# Minibinder mutations against the Plexin-B3 IPT/TIG domain

The target was the IPT/TIG domain of human Plexin-B3.

Target sequence: PVLLSLSPRWGPQAGGTQLTIRGQHLQTGGNTSAFVGGQPCPILEPVCPEAIVCRTRPQAAPGEAAVLVVFGHAQRTLLASPFRYT

Starting binder: SEEEDEAMLEKMLNKTLEKIIEALRKRMGLSESILREIRRKMREAIKKEKTVNAMFNVALNVLKERGMSVSKAKKMLDKIFDEALIEVAKEMSQ

Backbone model:
């Protein structure tokens, strides 16, 4: 699986942003988890081949937050473009 | 830009690398010479392929060469890598 982009690229520190993580071959057949800034980003819908949709959690500090997806075969993928809490 | 994104990815990978080295030192008691070998090989691997899996394979291969069973090495490395990645993500959120 490959992660390509993120939409939106920023959102409030209060959380609740519906975040779309776009990529290729994202349906790996296993359990999939997303993290933003080291916190779980609960996935809202079944994973599509090209997209993962999750909702951000609150973060106390503003700033850039790394986006990580862990796919079911322990495949750990970082997105180059971070999410920014504002 | 794509160049800025690649630089950020490399920064995240390098931070992850150092946390992995520290975890290997503390949790597995590896010698400094083995840790230097792992660090060097991970940095070489990142230059060729900027992925977490490239680093994982380096660590796995070194542990296997030193006699650790594949299943034990994978289990220990899975935990070390997952924790390091979460920690880097938290540090970059500041």
């Amino acid at each position: 699986p490959v992660l390509l982009s993120l939409s939106p690229r920023w959102g409030p520190q209060a959380g609740g942003t519906q975040l779309t993580i776009r990529g290729q071959h994202l349906q790996t057949g296993g359990n999939t988890s997303a993290f933003v800034g080291g916190q779980p980003c609960p996935i809202l819908e079944p994973v599509c081949p090209e997209a993962i949709v999750c909702r951000t959690r609150p973060q106390a500090a503003p700033g850039e937050a790394a986006v990580l997806v862990v796919f079911g075969h322990a495949q750990r993928t970082l997105l180059a473009s971070p999410f920014r809490y504002t | 830009s794509e160049e800025e994104d690649e630089a950020m990815l490399e920064k995240m990978l390098n931070k992850t690398l150092e946390k992995i080295i520290e975890a290997l030192r503390k949790r597995m008691g590896l010698s400094e010479s083995i840790l230097r070998e792992i660090r060097r090989k991970m940095r070489e691997a990142i230059k060729k392929e900027k992925t977490v899996n490239a680093m994982f394979n380096v660590a796995l291969n070194v542990l296997k060469e030193r006699g650790m069973s594949v299943s034990k090495a994978k289990k220990m490395l899975d935990k070390i890598f997952d924790e390091a990645l979460i920690e880097v993500a938290k540090e970059m959120s500041q």

All structures here were predicted, and each outcome was computed from the modelled interface rather than measured.

## 1. D5L

The mutation D5L, in binder helix 1, ranked worse than the starting design and was dropped. Binder Asp5 had rested against target Ala80 and hydrogen-bonded to Ser81. A leucine side chain cannot form that bond, which may have mattered, but the variant's placement was too uncertain to tell.

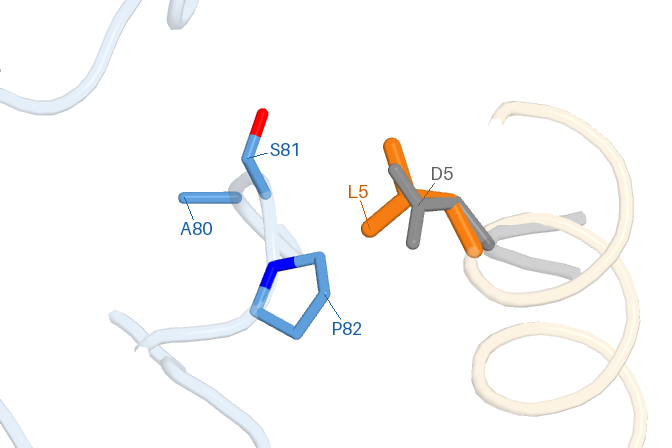
D5L near target Ala80, Ser81 and Pro82, with the old binder laid onto the new pose, the old side chain gray, the new one orange and target residues blue. The close-ups each come from a single predicted structure, whose polar contacts are dashed; the text follows the consensus of the predictions, so the two can differ.

## 2. D5S and S93N

Together, D5S and S93N left the ranking about unchanged, and neither was kept. Binder Ser93, in helix 4, had made backbone hydrogen bonds with target Gln59 and Glu64, which need not depend on its side chain. Serine at position 5 may have preserved a useful polar group, though no reliable pose emerged to confirm either idea.

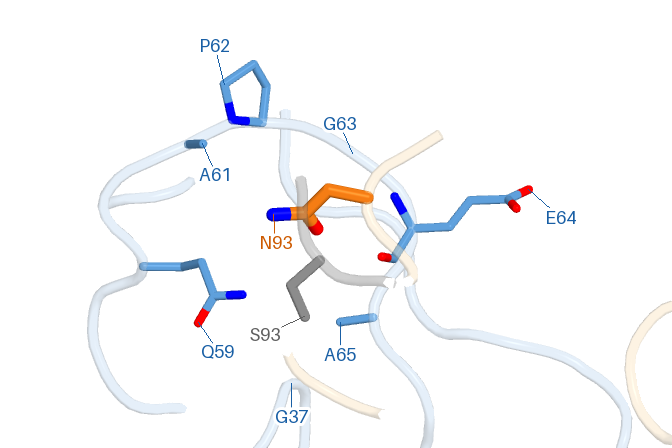
S93N beside target Gly37, Gln59, Glu64 and Ala65.

## 3. D5F and F81Y

D5F with F81Y was predicted to destabilize the complex, so the starting sequence remained the working design. Binder Phe81 had lain against target Arg76, and tyrosine added a hydroxyl to that ring, while position 5 again lost its polar group. The new contacts were uncertain, and neither mutation could be blamed separately.

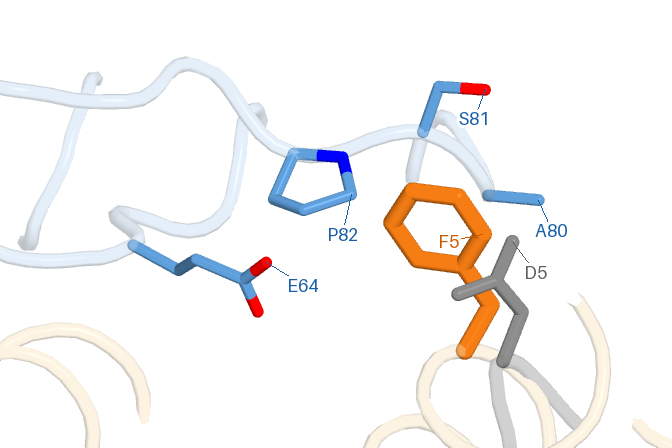
D5F near target Glu64, Ala80, Ser81 and Pro82, with the old binder overlaid on the new pose.

## 4. A89M

With A89M, in helix 4, the modelled interface improved greatly, and this variant became the working design. Binder Ala89 had reached only target Gly37. Met89 kept that contact and extended to Phe35, Gly38, Ala66 and Leu68. The long, flexible side chain probably filled a nonpolar patch between strands and loops that alanine had left largely uncovered.

Elsewhere, binder Asn53 gained a hydrogen bond to the backbone of target Arg76, and binder Leu85 lost contact with target Leu78.

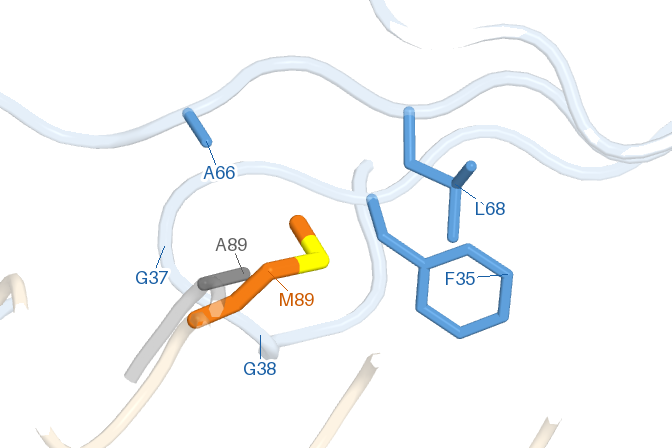
A89M among target Phe35, Gly37, Gly38, Ala66 and Leu68.

## 5. D5N and L85W

The predicted effect of D5N with L85W was strongly negative, and both were discarded. In the working design, binder Asp5 formed a salt bridge with target Arg9, and binder Leu85 sat against target Leu68 and Arg76. Asparagine removed the charge, and tryptophan may have been too bulky, but there was no trustworthy pose to test either explanation.

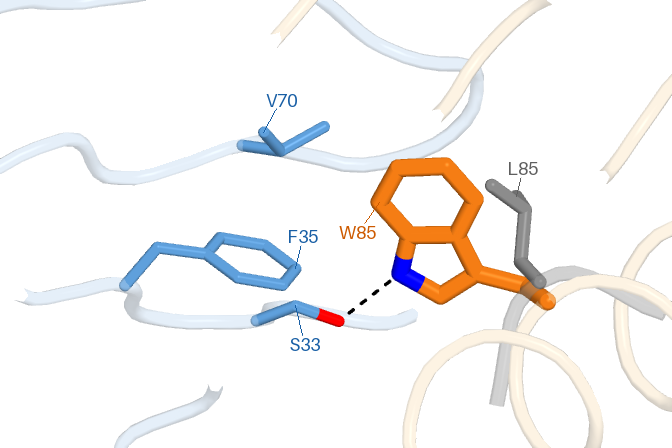
L85W near target Ser33, Phe35 and Val70, with the old binder overlaid on the new pose.

## 6. L13I, D78K and S93Q

The variant combining L13I, D78K and S93Q ranked far worse and was set aside. Binder Leu13 had only grazed target Leu78, binder Asp78 had formed a salt bridge with target Arg76, and binder Ser93 had made a backbone hydrogen bond with target Gln59. Placing a positive lysine beside the arginine was a plausible cause, although the pose was unreliable and the mutation was not isolated.

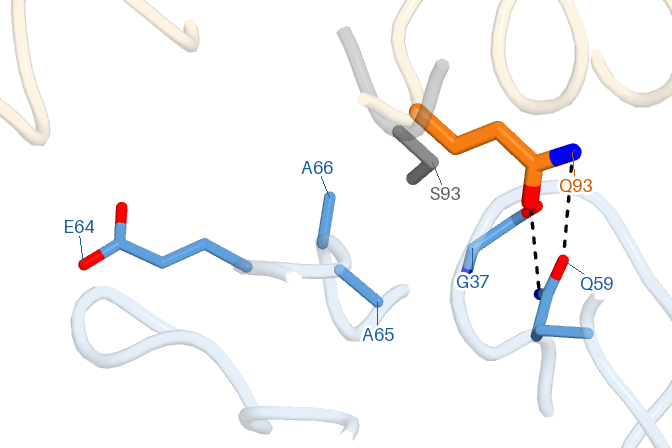
S93Q beside target Gly37, Gln59, Glu64, Ala65 and Ala66.

## 7. M8W and K90S

M8W and K90S had a roughly neutral predicted effect and were not carried forward. Binder Met8 had just brushed target Glu64, whereas Trp8 lay across Glu64, Ala65, Ala66 and Pro82. However, Ser90 retained little of Lys90's contact with target Gly38, and binder Met12 and Leu85 lost their contacts with target Ala66 and Leu68, respectively. The gains and losses may have cancelled.

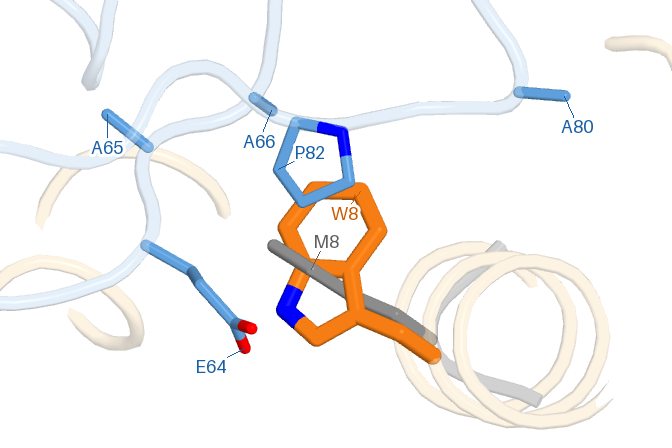
M8W beside target Glu64, Ala65, Ala66, Ala80 and Pro82.

## 8. T16S, K50R and N53D

With T16S, K50R and N53D, the modelled interface deteriorated, and the working design stood. Binder positions 16 and 50 had no persistent target contact before or after. Asp53, in helix 3, lost the hydrogen bond that Asn53 had made to the backbone of target Arg76, perhaps because aspartate lacks the amide donor.

Binder Met12 also lost contact with target Ala66, while binder Met8 and Asp78 gained contacts. These mixed changes did not single out a cause.

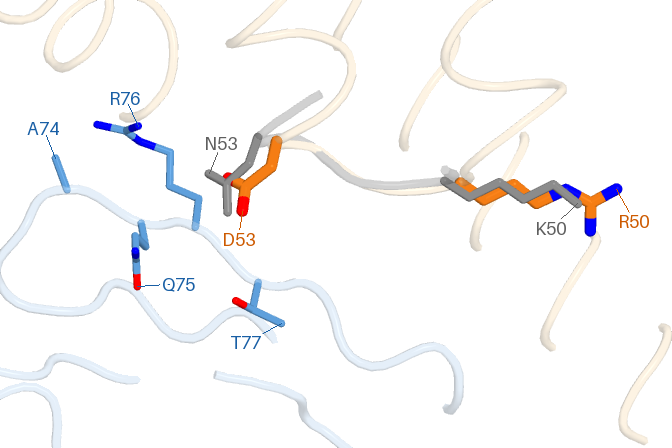
N53D and K50R with target Ala74, Gln75, Arg76 and Thr77.

## 9. N53F and I86L

N53F with I86L was predicted to destabilize the complex severely and was rejected. Binder Phe53 gave up the hydrogen bond to target Arg76 and hardly reached that residue, while binder Leu86 met target Phe35 and Gly38 as isoleucine had. Binder Asp5 and Val52 lost packing against target Ser81 and Leu78, respectively, although the binder's C-terminus gained hydrogen bonds. The contacts did not readily explain so large a decline.

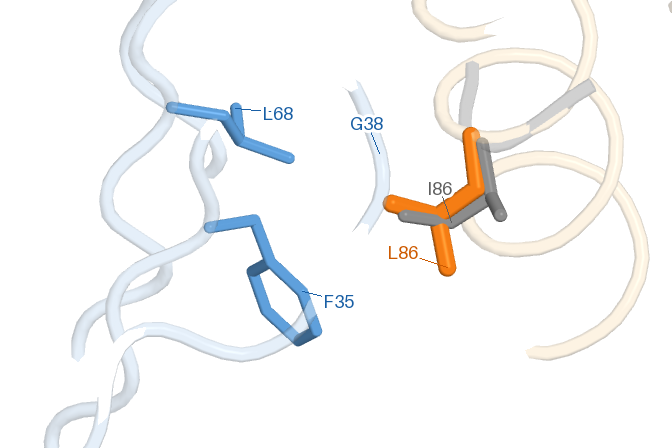
I86L beside target Phe35, Gly38 and Leu68.

## 10. M8Y and I38V

M8Y and I38V were predicted to stabilize the complex, and both entered the working design. Where Met8 had made only a glancing contact, binder Tyr8 rested against target Glu64, Ala66 and Pro82 and hydrogen-bonded to the backbone of Glu64 and Ala66. Tyrosine plausibly suited these loops by offering both a flat ring and a hydroxyl for exposed backbone groups.

Binder position 38, in helix 2, made no lasting target contact, but its contribution was not separated. The gain came even though binder Asn53 lost its hydrogen bond and binder Asp5 lay near the like charge of target Glu64.

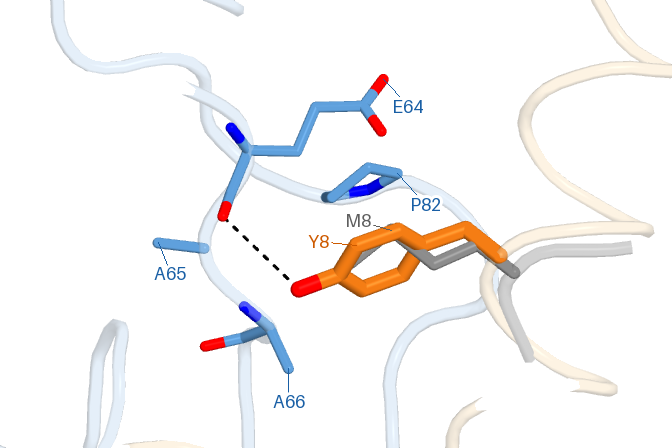
M8Y beside target Glu64, Ala65, Ala66 and Pro82.

## 11. T16S and S93A

Pairing T16S with S93A made no appreciable difference to the ranking, so the working design was retained. Binder position 16 still did not engage the target, and Ala93, like Ser93, only skimmed the target loops around Gly37, Gln59 and Glu64. Binder Met12 lost contact with target Ala66, and binder Asp78 lost a backbone hydrogen bond with target Arg76, at no evident net cost.

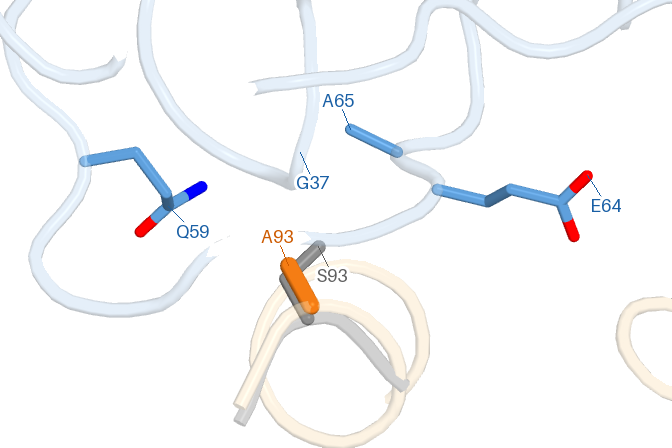
S93A near target Gly37, Gln59, Glu64 and Ala65.

## 12. L24M, K74E and S93A

The combination of L24M, K74E and S93A ranked better and became the working design. Binder Ala93 now settled against target Gly37, which serine had only brushed, while binder Asp78 again lost its backbone hydrogen bond. Binder positions 24 and 74 had no consistent target contact before or after. Because S93A had also appeared in a neutral variant, the contacts did not clearly account for the gain.

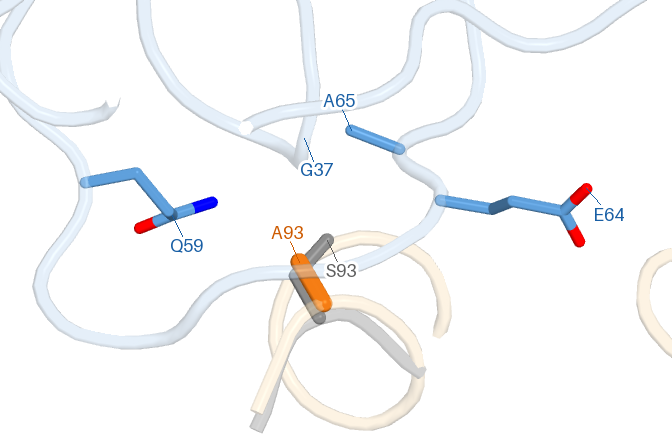
S93A with target Gly37, Gln59, Glu64 and Ala65.

## 13. Y8V, L13W and K90H

With Y8V, L13W and K90H, the modelled interface deteriorated sharply, and none was kept. Valine lacked the reach and hydroxyl that binder Tyr8 had used at target Glu64 and Ala66. Tryptophan added bulk where Leu13 had lightly touched target Leu78, and histidine replaced the lysine lying against target Gly38. Losing tyrosine was a likely contributor, but the variant could not be placed with confidence.

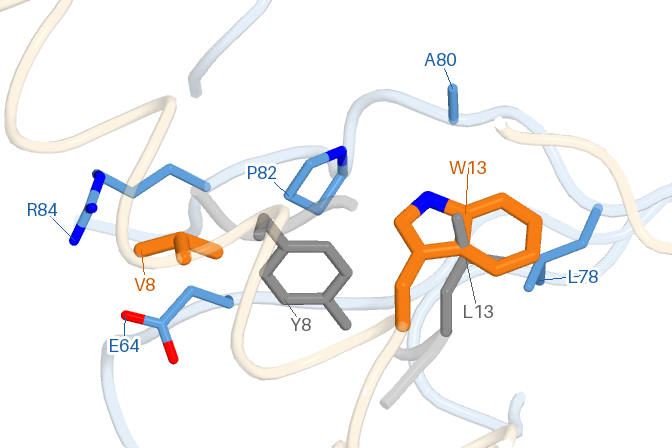
Y8V and L13W near target Glu64, Leu78, Ala80, Pro82 and Arg84, with the old binder overlaid on the new pose.

## 14. N53D

On its own, N53D ranked level with the working design and was not adopted. Both side chains made only marginal contact with target Ala74, Gln75 and Arg76, and binder Leu85 lost contact with target Leu68. Unlike in variant 8, Asn53 had no hydrogen bond to the target to lose, which may explain the tolerance, though that variant's other mutations could also account for the difference.

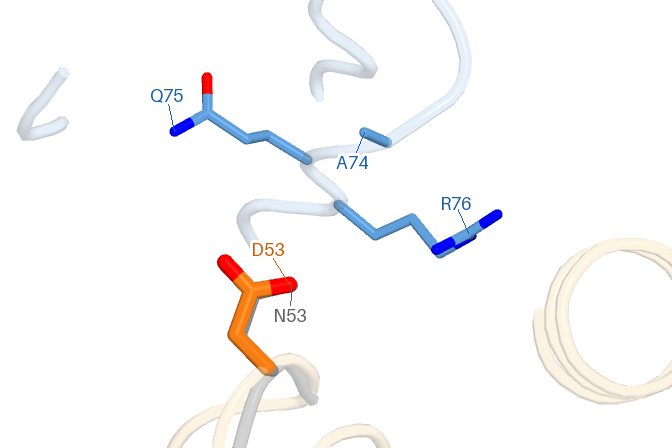
N53D beside target Ala74, Gln75 and Arg76.

## The resulting design

Variant 12 was the best overall, carrying M8Y, L24M, I38V, K74E, A89M and S93A. It ranked far better than the start, and its interface was predicted with confidence.

Final binder: SEEEDEAYLEKMLNKTLEKIIEAMRKRMGLSESILREVRRKMREAIKKEKTVNAMFNVALNVLKERGMSVSKAEKMLDKIFDEALIEVMKEMAQ

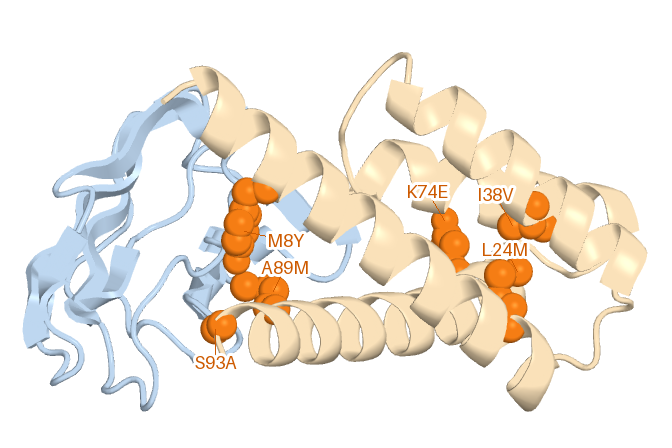
The whole final complex, with the target pale blue, the binder pale orange and the side chains that differ from the start as orange spheres.

## What the predictions favored

The clearest preference was for a long nonpolar side chain, methionine, at binder position 89, covering the target patch of Phe35, Gly37, Gly38, Ala66 and Leu68 alongside binder Leu85, Ile86, Lys90 and Ala93. The predictions also favored tyrosine at position 8, bonding to the backbone of target Glu64 and Ala66, although it was never introduced alone.

Target Arg76 was held by salt bridges from the acidic binder residues Asp78 and Asp82 and flanked by the nonpolar Val52, Phe81 and Leu85. Hydrophobic binder Leu9, Met12 and Val52 covered target Leu78, and binder Asp5 supplied a charged partner for target Arg9 and Ser81.

The predictions argued against a large hydrophobic residue at binder position 5. More tentatively, since each came with other mutations, they disfavored lysine at 78, tryptophan at 85, phenylalanine at 53 and valine at 8.